# Tuning a minibinder against a MarR-type protein

The starting design is a 92-residue minibinder that rests its first and third helices on an HTH marR-type domain-containing protein from Actinomycetota.

Target: MKKKTKRELVHELVAATRASQVATDKMDDAGSRALGVNRTDGRCLDVIQQTGRISAGELAERAGLTTGSVTAVVDRLEAKGFVRRVADPEDRRKVLLEVTDEMEHRALELWGPLAHRGIPQLEKLSVSEIELLIRYMRFATELNETRAAEIRAELE

Starting design: RRRRRRRRERRLVERFLERFARYIDEYFEEHAEEISSDEEFLEQIADYIERGFEEIEEIFDNSGNSFSVARIFAYHLYYEVKDIVEEFIKER

In silico complex, binder last:
Amino acid sequence: MKKKTKRELVHELVAATRASQVATDKMDDAGSRALGVNRTDGRCLDVIQQTGRISAGELAERAGLTTGSVTAVVDRLEAKGFVRRVADPEDRRKVLLEVTDEMEHRALELWGPLAHRGIPQLEKLSVSEIELLIRYMRFATELNETRAAEIRAELE
Amino acid sequence: RRRRRRRRERRLVERFLERFARYIDEYFEEHAEEISSDEEFLEQIADYIERGFEEIEEIFDNSGNSFSVARIFAYHLYYEVKDIVEEFIKER
């Protein structure tokens, strides 16, 4: 067996991480095209789905959009039948966003095969291997978010 | 505040799983002619689905996992059900 150095393995991990990010971007683009929405609309749709229900203000924050931009996105998604506005039962002045049955069914068709193929492969890993992957993914997430924030601050 | 948010998320998961149960029912209706006459098969797959939903709820209850995790596992369960039905039909 070839002896890979720690440095070589780190470089391979960095390369694999970058390749995974590119592939995720390609999948998101394909999904947006299949739904007939632009990438911004697709990103907002994803956030609404992942949260189940979200305010427009929180959506704007998570998607990196202004309030005006979010309103336009939601109007387009509502017009397509993918999103609906519902009243917050705890605060009647607050409007929440959720996906429709039609959108959820479309998401099942588009992303369901990915979950179905992926989860069994993850289940073949040991507990310690899964725990290590979770730690790595959380580190990579925080690393990217922190650096992105620094870059934005530097552009002022 | 965290406990109130957690109860809200649990209700979302329950509503979502009810919706997902309807997707599965719709799939069964599409294949009713092929599967409706085999009571043993129908009982076995209903039990599989019930255990799958219980597992999804247990994972959500026992962790700080979000609504999105419940969605992913429900998608996986749906396709497992499809695979089981398709294999049953193919083997008849």

Helix 1 forms salt bridges with the target's Glu90, Glu98, Asp101 and Glu104. Helix 3 runs from the target's Gln49–Gly52 segment along the target helix bearing Leu108, Gly112 and His116, which it meets largely with aromatic side chains.

All structures and effects on binding here are computed, and none is measured. Each step changes the incumbent, the best binder so far.

## Step 1

Q: What do Phe16Asn in helix 1 and Arg71Tyr and Tyr79Met in helix 3 do?

A: The design ranks far worse. Tyr79 lies across the target's Leu108, Gly112, Pro113 and His116 and hydrogen-bonds to the Leu108 backbone, whereas methionine reaches only His116. Tyr71 trades a salt bridge with target Glu104 for hydrogen bonds, and Asn16 only grazes that glutamate. Losing the broad ring at 79 is a plausible cause, though it is not isolated.

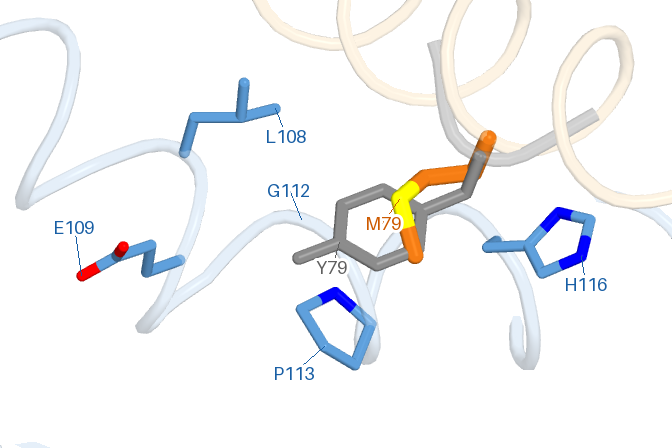
Tyr79Met beside target Leu108, Gly112 and His116, with the old side chain gray, the new one orange and target residues blue. Here and below, any dashes link polar atoms that lie close in one sampled model; the text counts only contacts that most of the models share.

## Step 2

Q: How do Phe16Met and Tyr79Gln fare?

A: They are predicted to impair binding. Met16 loses touch with target Glu104. Gln79 still meets the target's Gly112 and His116 but gives up Pro113 and Leu108, backbone hydrogen bond included. A flexible amide seems a poor substitute for a flat ring here.

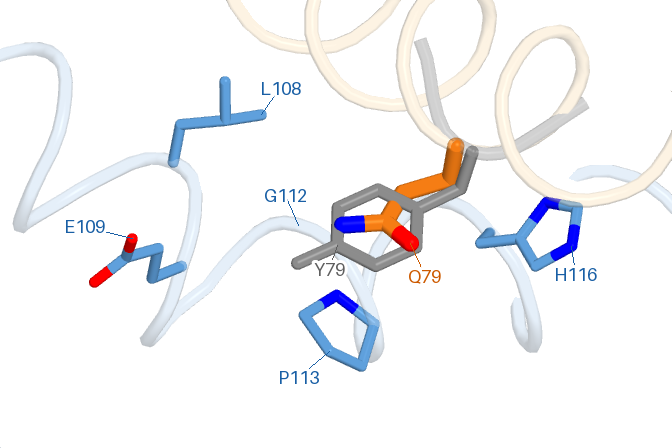
Tyr79Gln with target Leu108, Gly112, Pro113 and His116.

## Step 3

Q: What follows from Phe67Tyr, His76Tyr and Tyr79Trp, all in helix 3?

A: The set is predicted to be harmless, with no real gain, so the incumbent stays. Trp79 keeps the bond to the target's Leu108 backbone, presumably through its indole NH. Tyr76 loses histidine's hydrogen bond to target His116, but the binder's Glu80 forms one, perhaps compensating. Tyr67 adds contact with target Gln50.

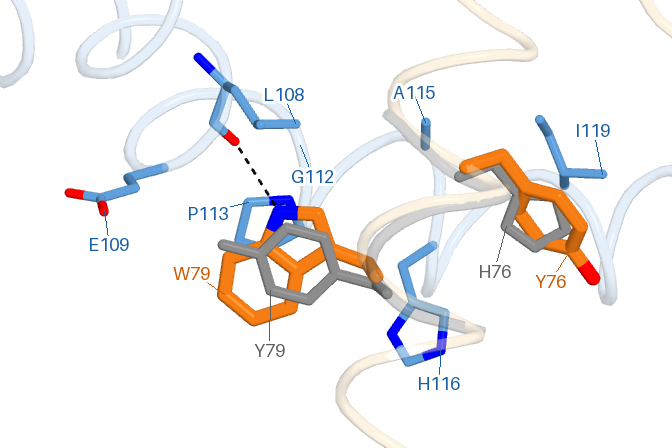
Tyr79Trp and His76Tyr with target Leu108, Ala115, His116 and Ile119.

## Step 4

Q: What is the effect of Arg15Gln and Phe16Lys in helix 1, with Asp83Thr in helix 3?

A: The design ranks about the same and is not kept. Gln15 removes a positive charge near the target's Arg53 and Arg84, and Lys16 takes over the salt bridge to target Glu98. Thr83 still hydrogen-bonds to target His116. Two salt bridges to target Glu104 disappear, so gains and losses may cancel.

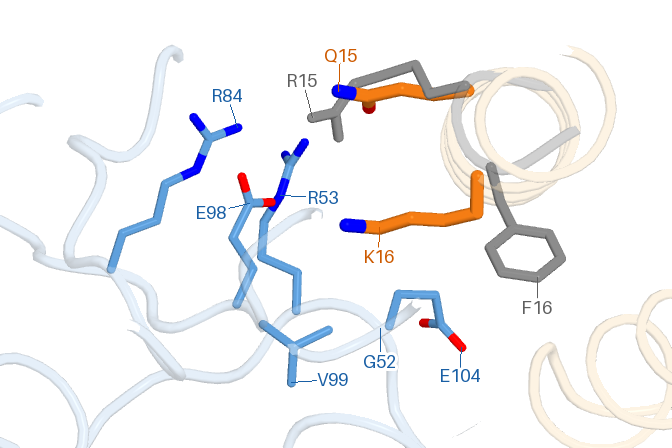
Arg15Gln and Phe16Lys with target Arg53, Arg84, Glu98 and Glu104.

## Step 5

Q: How does helix 1 take Arg4Lys and Phe20Leu?

A: Predicted binding is essentially unchanged, and the incumbent stands. Arg4 only brushes target Glu90, and lysine makes no lasting contact. Leu20 falls short of target Leu108, which phenylalanine reaches, suggesting that this contact is dispensable.

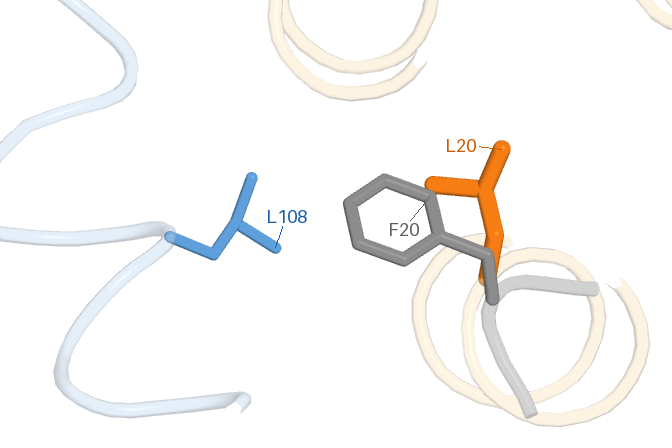
Phe20Leu near target Leu108.

## Step 6

Q: What comes of Arg8Leu and Phe16Tyr in helix 1, with Tyr78Trp in helix 3?

A: The result is expected to be a weaker binder. Leu8 cannot pair with target Glu90, although the binder's Arg4 steps in. Tyr16 gains a hydrogen bond to target Glu104 while the binder's Arg19 loses its salt bridge there. Trp78 still touches target Leu108, so its extra bulk finds no new partner. No single cause stands out.

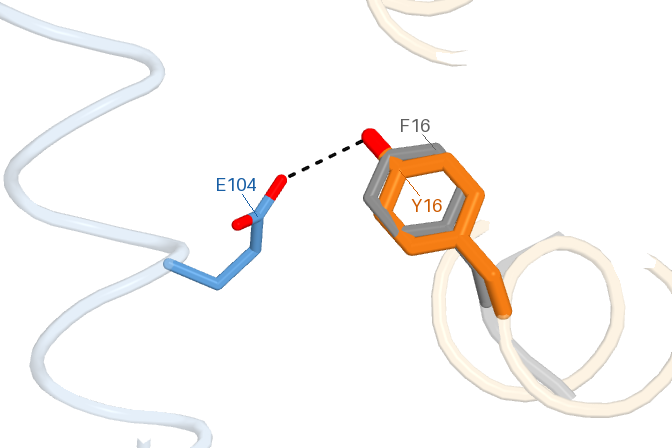
Phe16Tyr beside target Glu104.

## Step 7

Q: What do Ser68Gly and Tyr78Phe in helix 3 do?

A: They are predicted to improve binding, and this design becomes the incumbent. Ser68 merely rests against target Gln50, whereas Gly68 forms a backbone-to-backbone hydrogen bond with it. Removing the side chain probably lets the main chains approach. Phe78 keeps the contact with target Leu108, a greasy partner with no need for a hydroxyl.

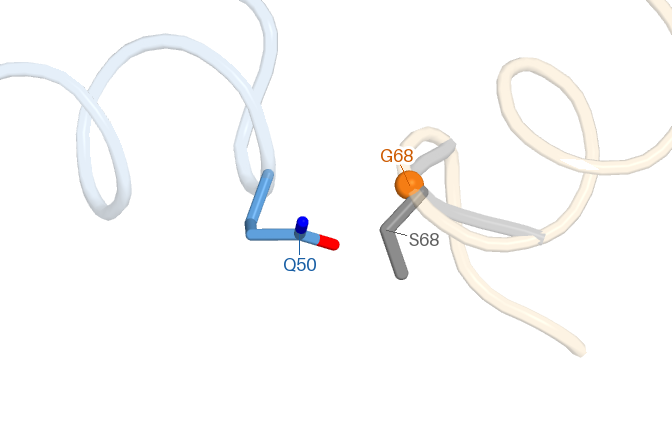
Ser68Gly beside target Gln50.

## Step 8

Q: How do Phe20Asn and Tyr79Lys compare with the incumbent?

A: They rank far worse. Asn20 leaves target Leu108. Lys79 retains the target's Gly112 and His116 but loses Leu108, its backbone hydrogen bond and Pro113. Since step 5 tolerates losing the contact at 20, suspicion falls mainly on position 79, where a charged chain now lies on a largely nonpolar patch.

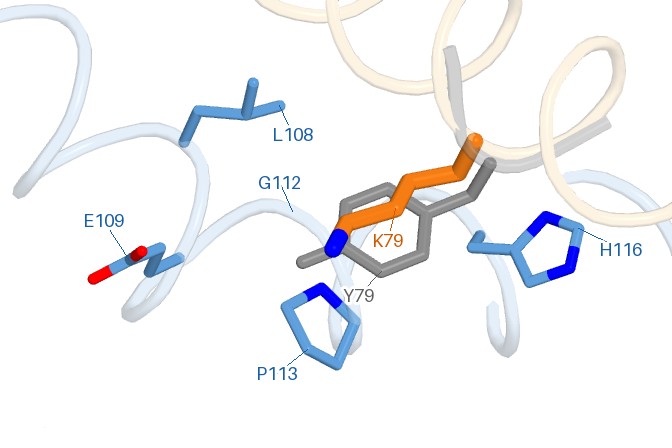
Tyr79Lys with target Leu108, Gly112, Pro113 and His116.

## Step 9

Q: What happens with Arg8Tyr, Tyr23Val and Arg71Leu?

A: The combination is predicted to be harmful. In helix 1, Tyr8 forfeits the salt bridge to target Glu90, and small Val23 abandons the target's Asp101, Glu104 and His105. Leu71 still touches target Gln49 but has no polar group to offer it. Any of these could contribute.

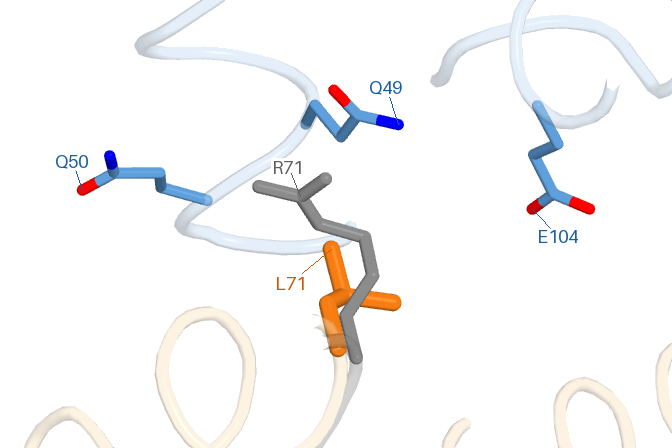
Arg71Leu with target Gln49, Gln50 and Glu104.

## Step 10

Q: Where do Arg71Asn and Tyr79Gln leave the design?

A: It is expected to be a much weaker binder. Gln79 again loses the target's Leu108 and Pro113. Asn71 stays against target Gln49, but the binder's Phe16 and Tyr75 lose interactions with target Glu104. The larger drop than in step 2 hints that Arg71 matters too, although the other residues differ between those designs.

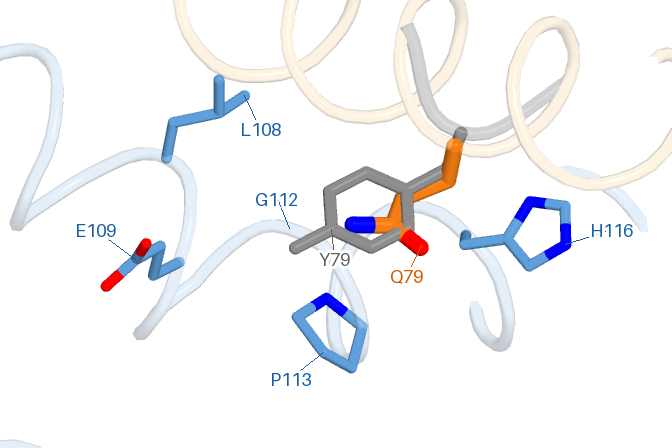
Tyr79Gln with target Leu108, Gly112, Pro113 and His116.

## Step 11

Q: What is the effect of Phe67Tyr and Phe78Tyr?

A: The pair is predicted to make little difference and is not carried forward. Tyr67 stays on the target's Thr51 and Gly52 and adds Gln49, while Tyr78 stays on target Leu108. Restoring the hydroxyl at 78 has no evident cost, which points to Gly68 as the likelier source of the gain in step 7.

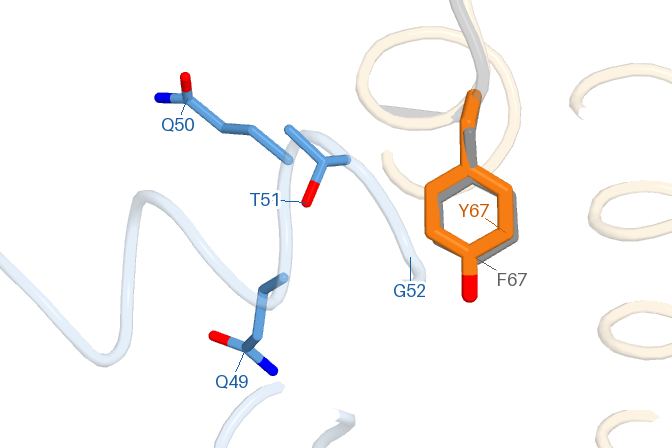
Phe67Tyr with target Gln49, Thr51 and Gly52.

## Step 12

Q: How does helix 3 take Arg71Gly and Phe73Leu?

A: The design ranks worse. Gly71 has no side chain to reach target Gln49, and Leu73 only skims target Ile119, which phenylalanine lies against. Both changes remove contact surface, and glycine may also loosen the helix.

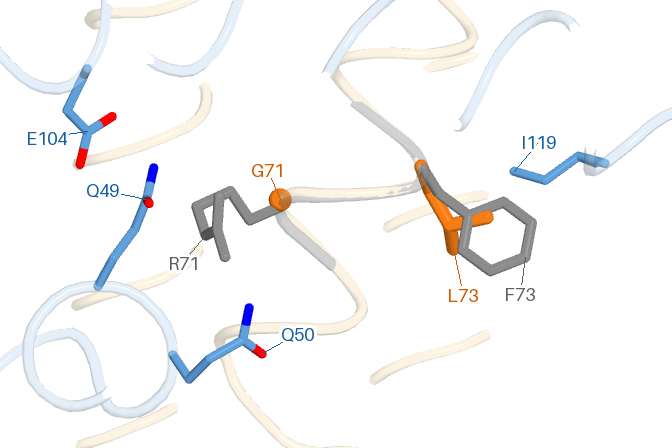
Arg71Gly and Phe73Leu with target Gln49, Glu104 and Ile119.

## Step 13

Q: What do Arg11Ile in helix 1 and Tyr75Arg in helix 3 bring?

A: Binding is predicted to suffer. Ile11 gives up only a marginal contact with target Glu90. Arg75 looks attractive, keeping the target's Ala107, Leu108 and Gly112 while adding a salt bridge to Glu104 and a hydrogen bond to Gln49. However, the backbone bond between Gly68 and target Gln50 disappears, and this mostly nonpolar pocket may prefer a ring to a charge.

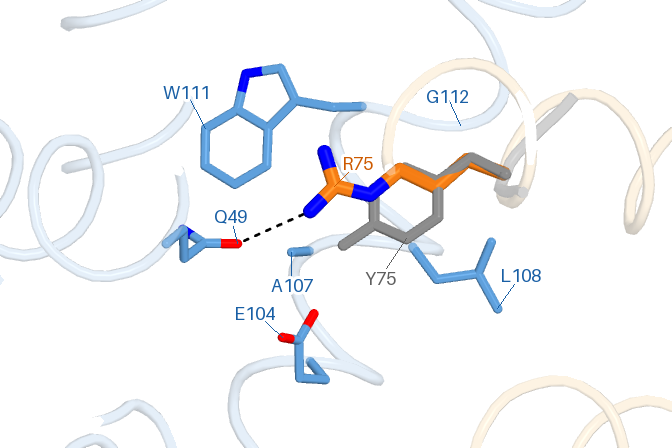
Tyr75Arg with target Gln49, Glu104, Ala107, Leu108 and Gly112.

## Step 14

Q: How do Tyr79Trp and Asp83Ser fare?

A: They are predicted to be harmful. Trp79 keeps the bond to the target's Leu108 backbone but otherwise stops leaning on that residue. Ser83 loses its hydrogen bond to target His116, and so does the binder's His76. Given that step 3 tolerates tryptophan, the weakened hold on His116 is a likely explanation.

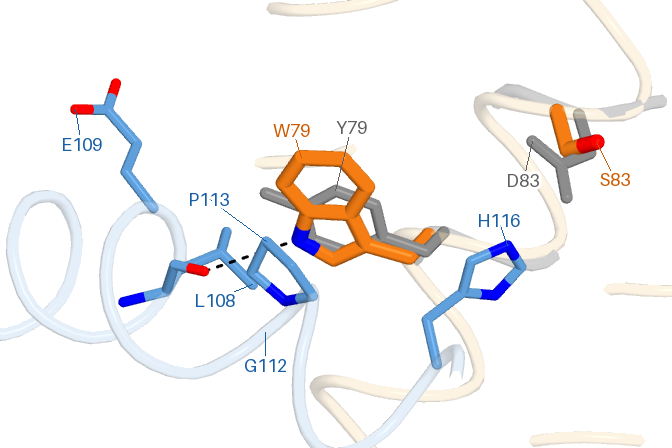
Tyr79Trp and Asp83Ser with target Leu108, Pro113 and His116.

## Step 15

Q: What follows from Tyr23Phe, Phe67Tyr and Tyr75Phe?

A: The design is expected to be a stronger binder and becomes the incumbent. Phe23 loses a hydrogen bond to the target's Asp101 backbone yet lies against Asp101, Glu104 and His105. Phe75 loses its bond to target Glu104 but keeps Ala107, Leu108 and Gly112. Tyr67 holds the same contacts as before, and the binder's Arg71 gains a hydrogen bond to target Gln49.

Burying a hydroxyl costs its bonds to water, so plain rings may suit positions 23 and 75 better. None of the three changes is tested alone.

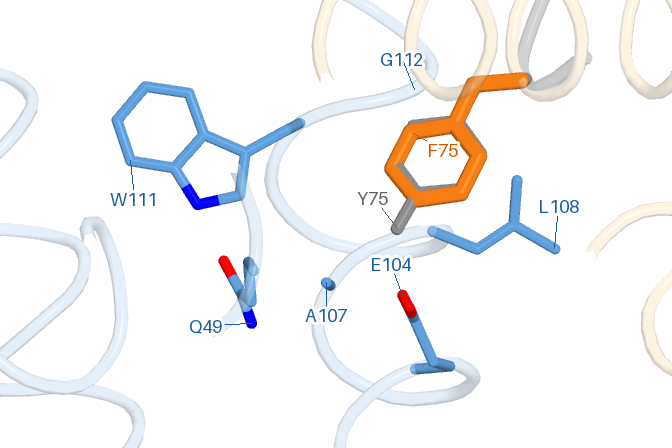
Tyr75Phe with target Glu104, Ala107, Leu108 and Gly112.

## Step 16

Q: What do His76Tyr, Tyr79Trp and Glu80Asn do?

A: They rank worse. Tyr76 adds target Ala115 but loses the hydrogen bond to His116, while Trp79 keeps its bond to the target's Leu108 backbone. In step 3, Glu80 supplies a replacement bond to His116. Asn80 only grazes it, which may explain the different outcome.

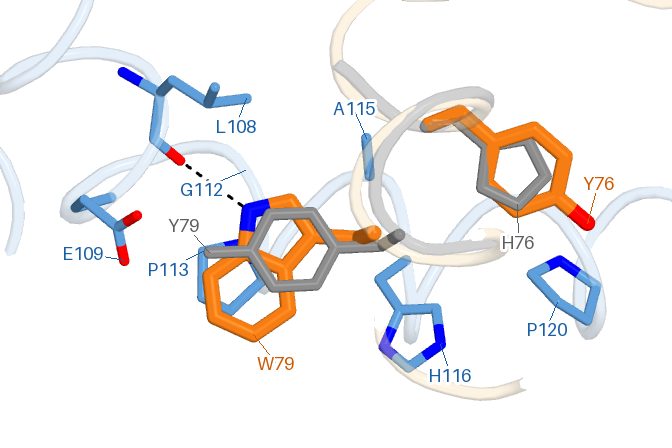
Tyr79Trp and His76Tyr with target Leu108, Ala115, His116 and Pro120.

## What this target wants

The best design comes from step 15 and carries Tyr23Phe, Phe67Tyr, Ser68Gly, Tyr75Phe and Tyr78Phe. It ranks far better than the start, with a confidently predicted interface.

Final design: RRRRRRRRERRLVERFLERFARFIDEYFEEHAEEISSDEEFLEQIADYIERGFEEIEEIFDNSGNSYGVARIFAFHLFYEVKDIVEEFIKER

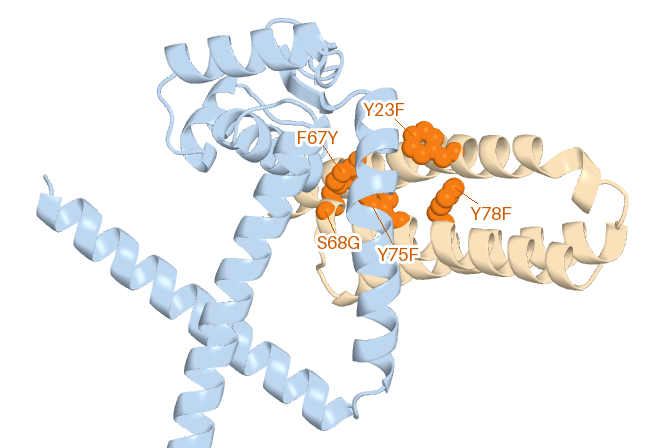
The final complex, with the target pale blue, the binder pale orange and side chains that differ from the start as orange spheres.

The predictions favor an aromatic face on helix 3. Binder position 79 wants a ring that covers the target's Gly112 and Pro113 and donates a hydrogen bond to the Leu108 backbone. Tyrosine is the safest choice, and tryptophan is tolerated in only one setting. Phenylalanine suits 75 and, in helix 1, 23, while either phenylalanine or tyrosine serves at 67 and 78.

They also favor a few well-placed polar contacts: Gly68 for the backbone bond to target Gln50, Arg71 between target Gln49 and Glu104, and hydrogen-bonding residues at 76 and 83 for target His116. Arginines in helix 1 complement the target's Glu90 and Asp101, with some room for substitution.

The changes to avoid, judging from combinations that rank worse, are nonaromatic residues at 79, a charge at 75, replacing Arg71, shrinking the rings at 23 or 73, and removing hydrogen bonds to target His116 without replacing them.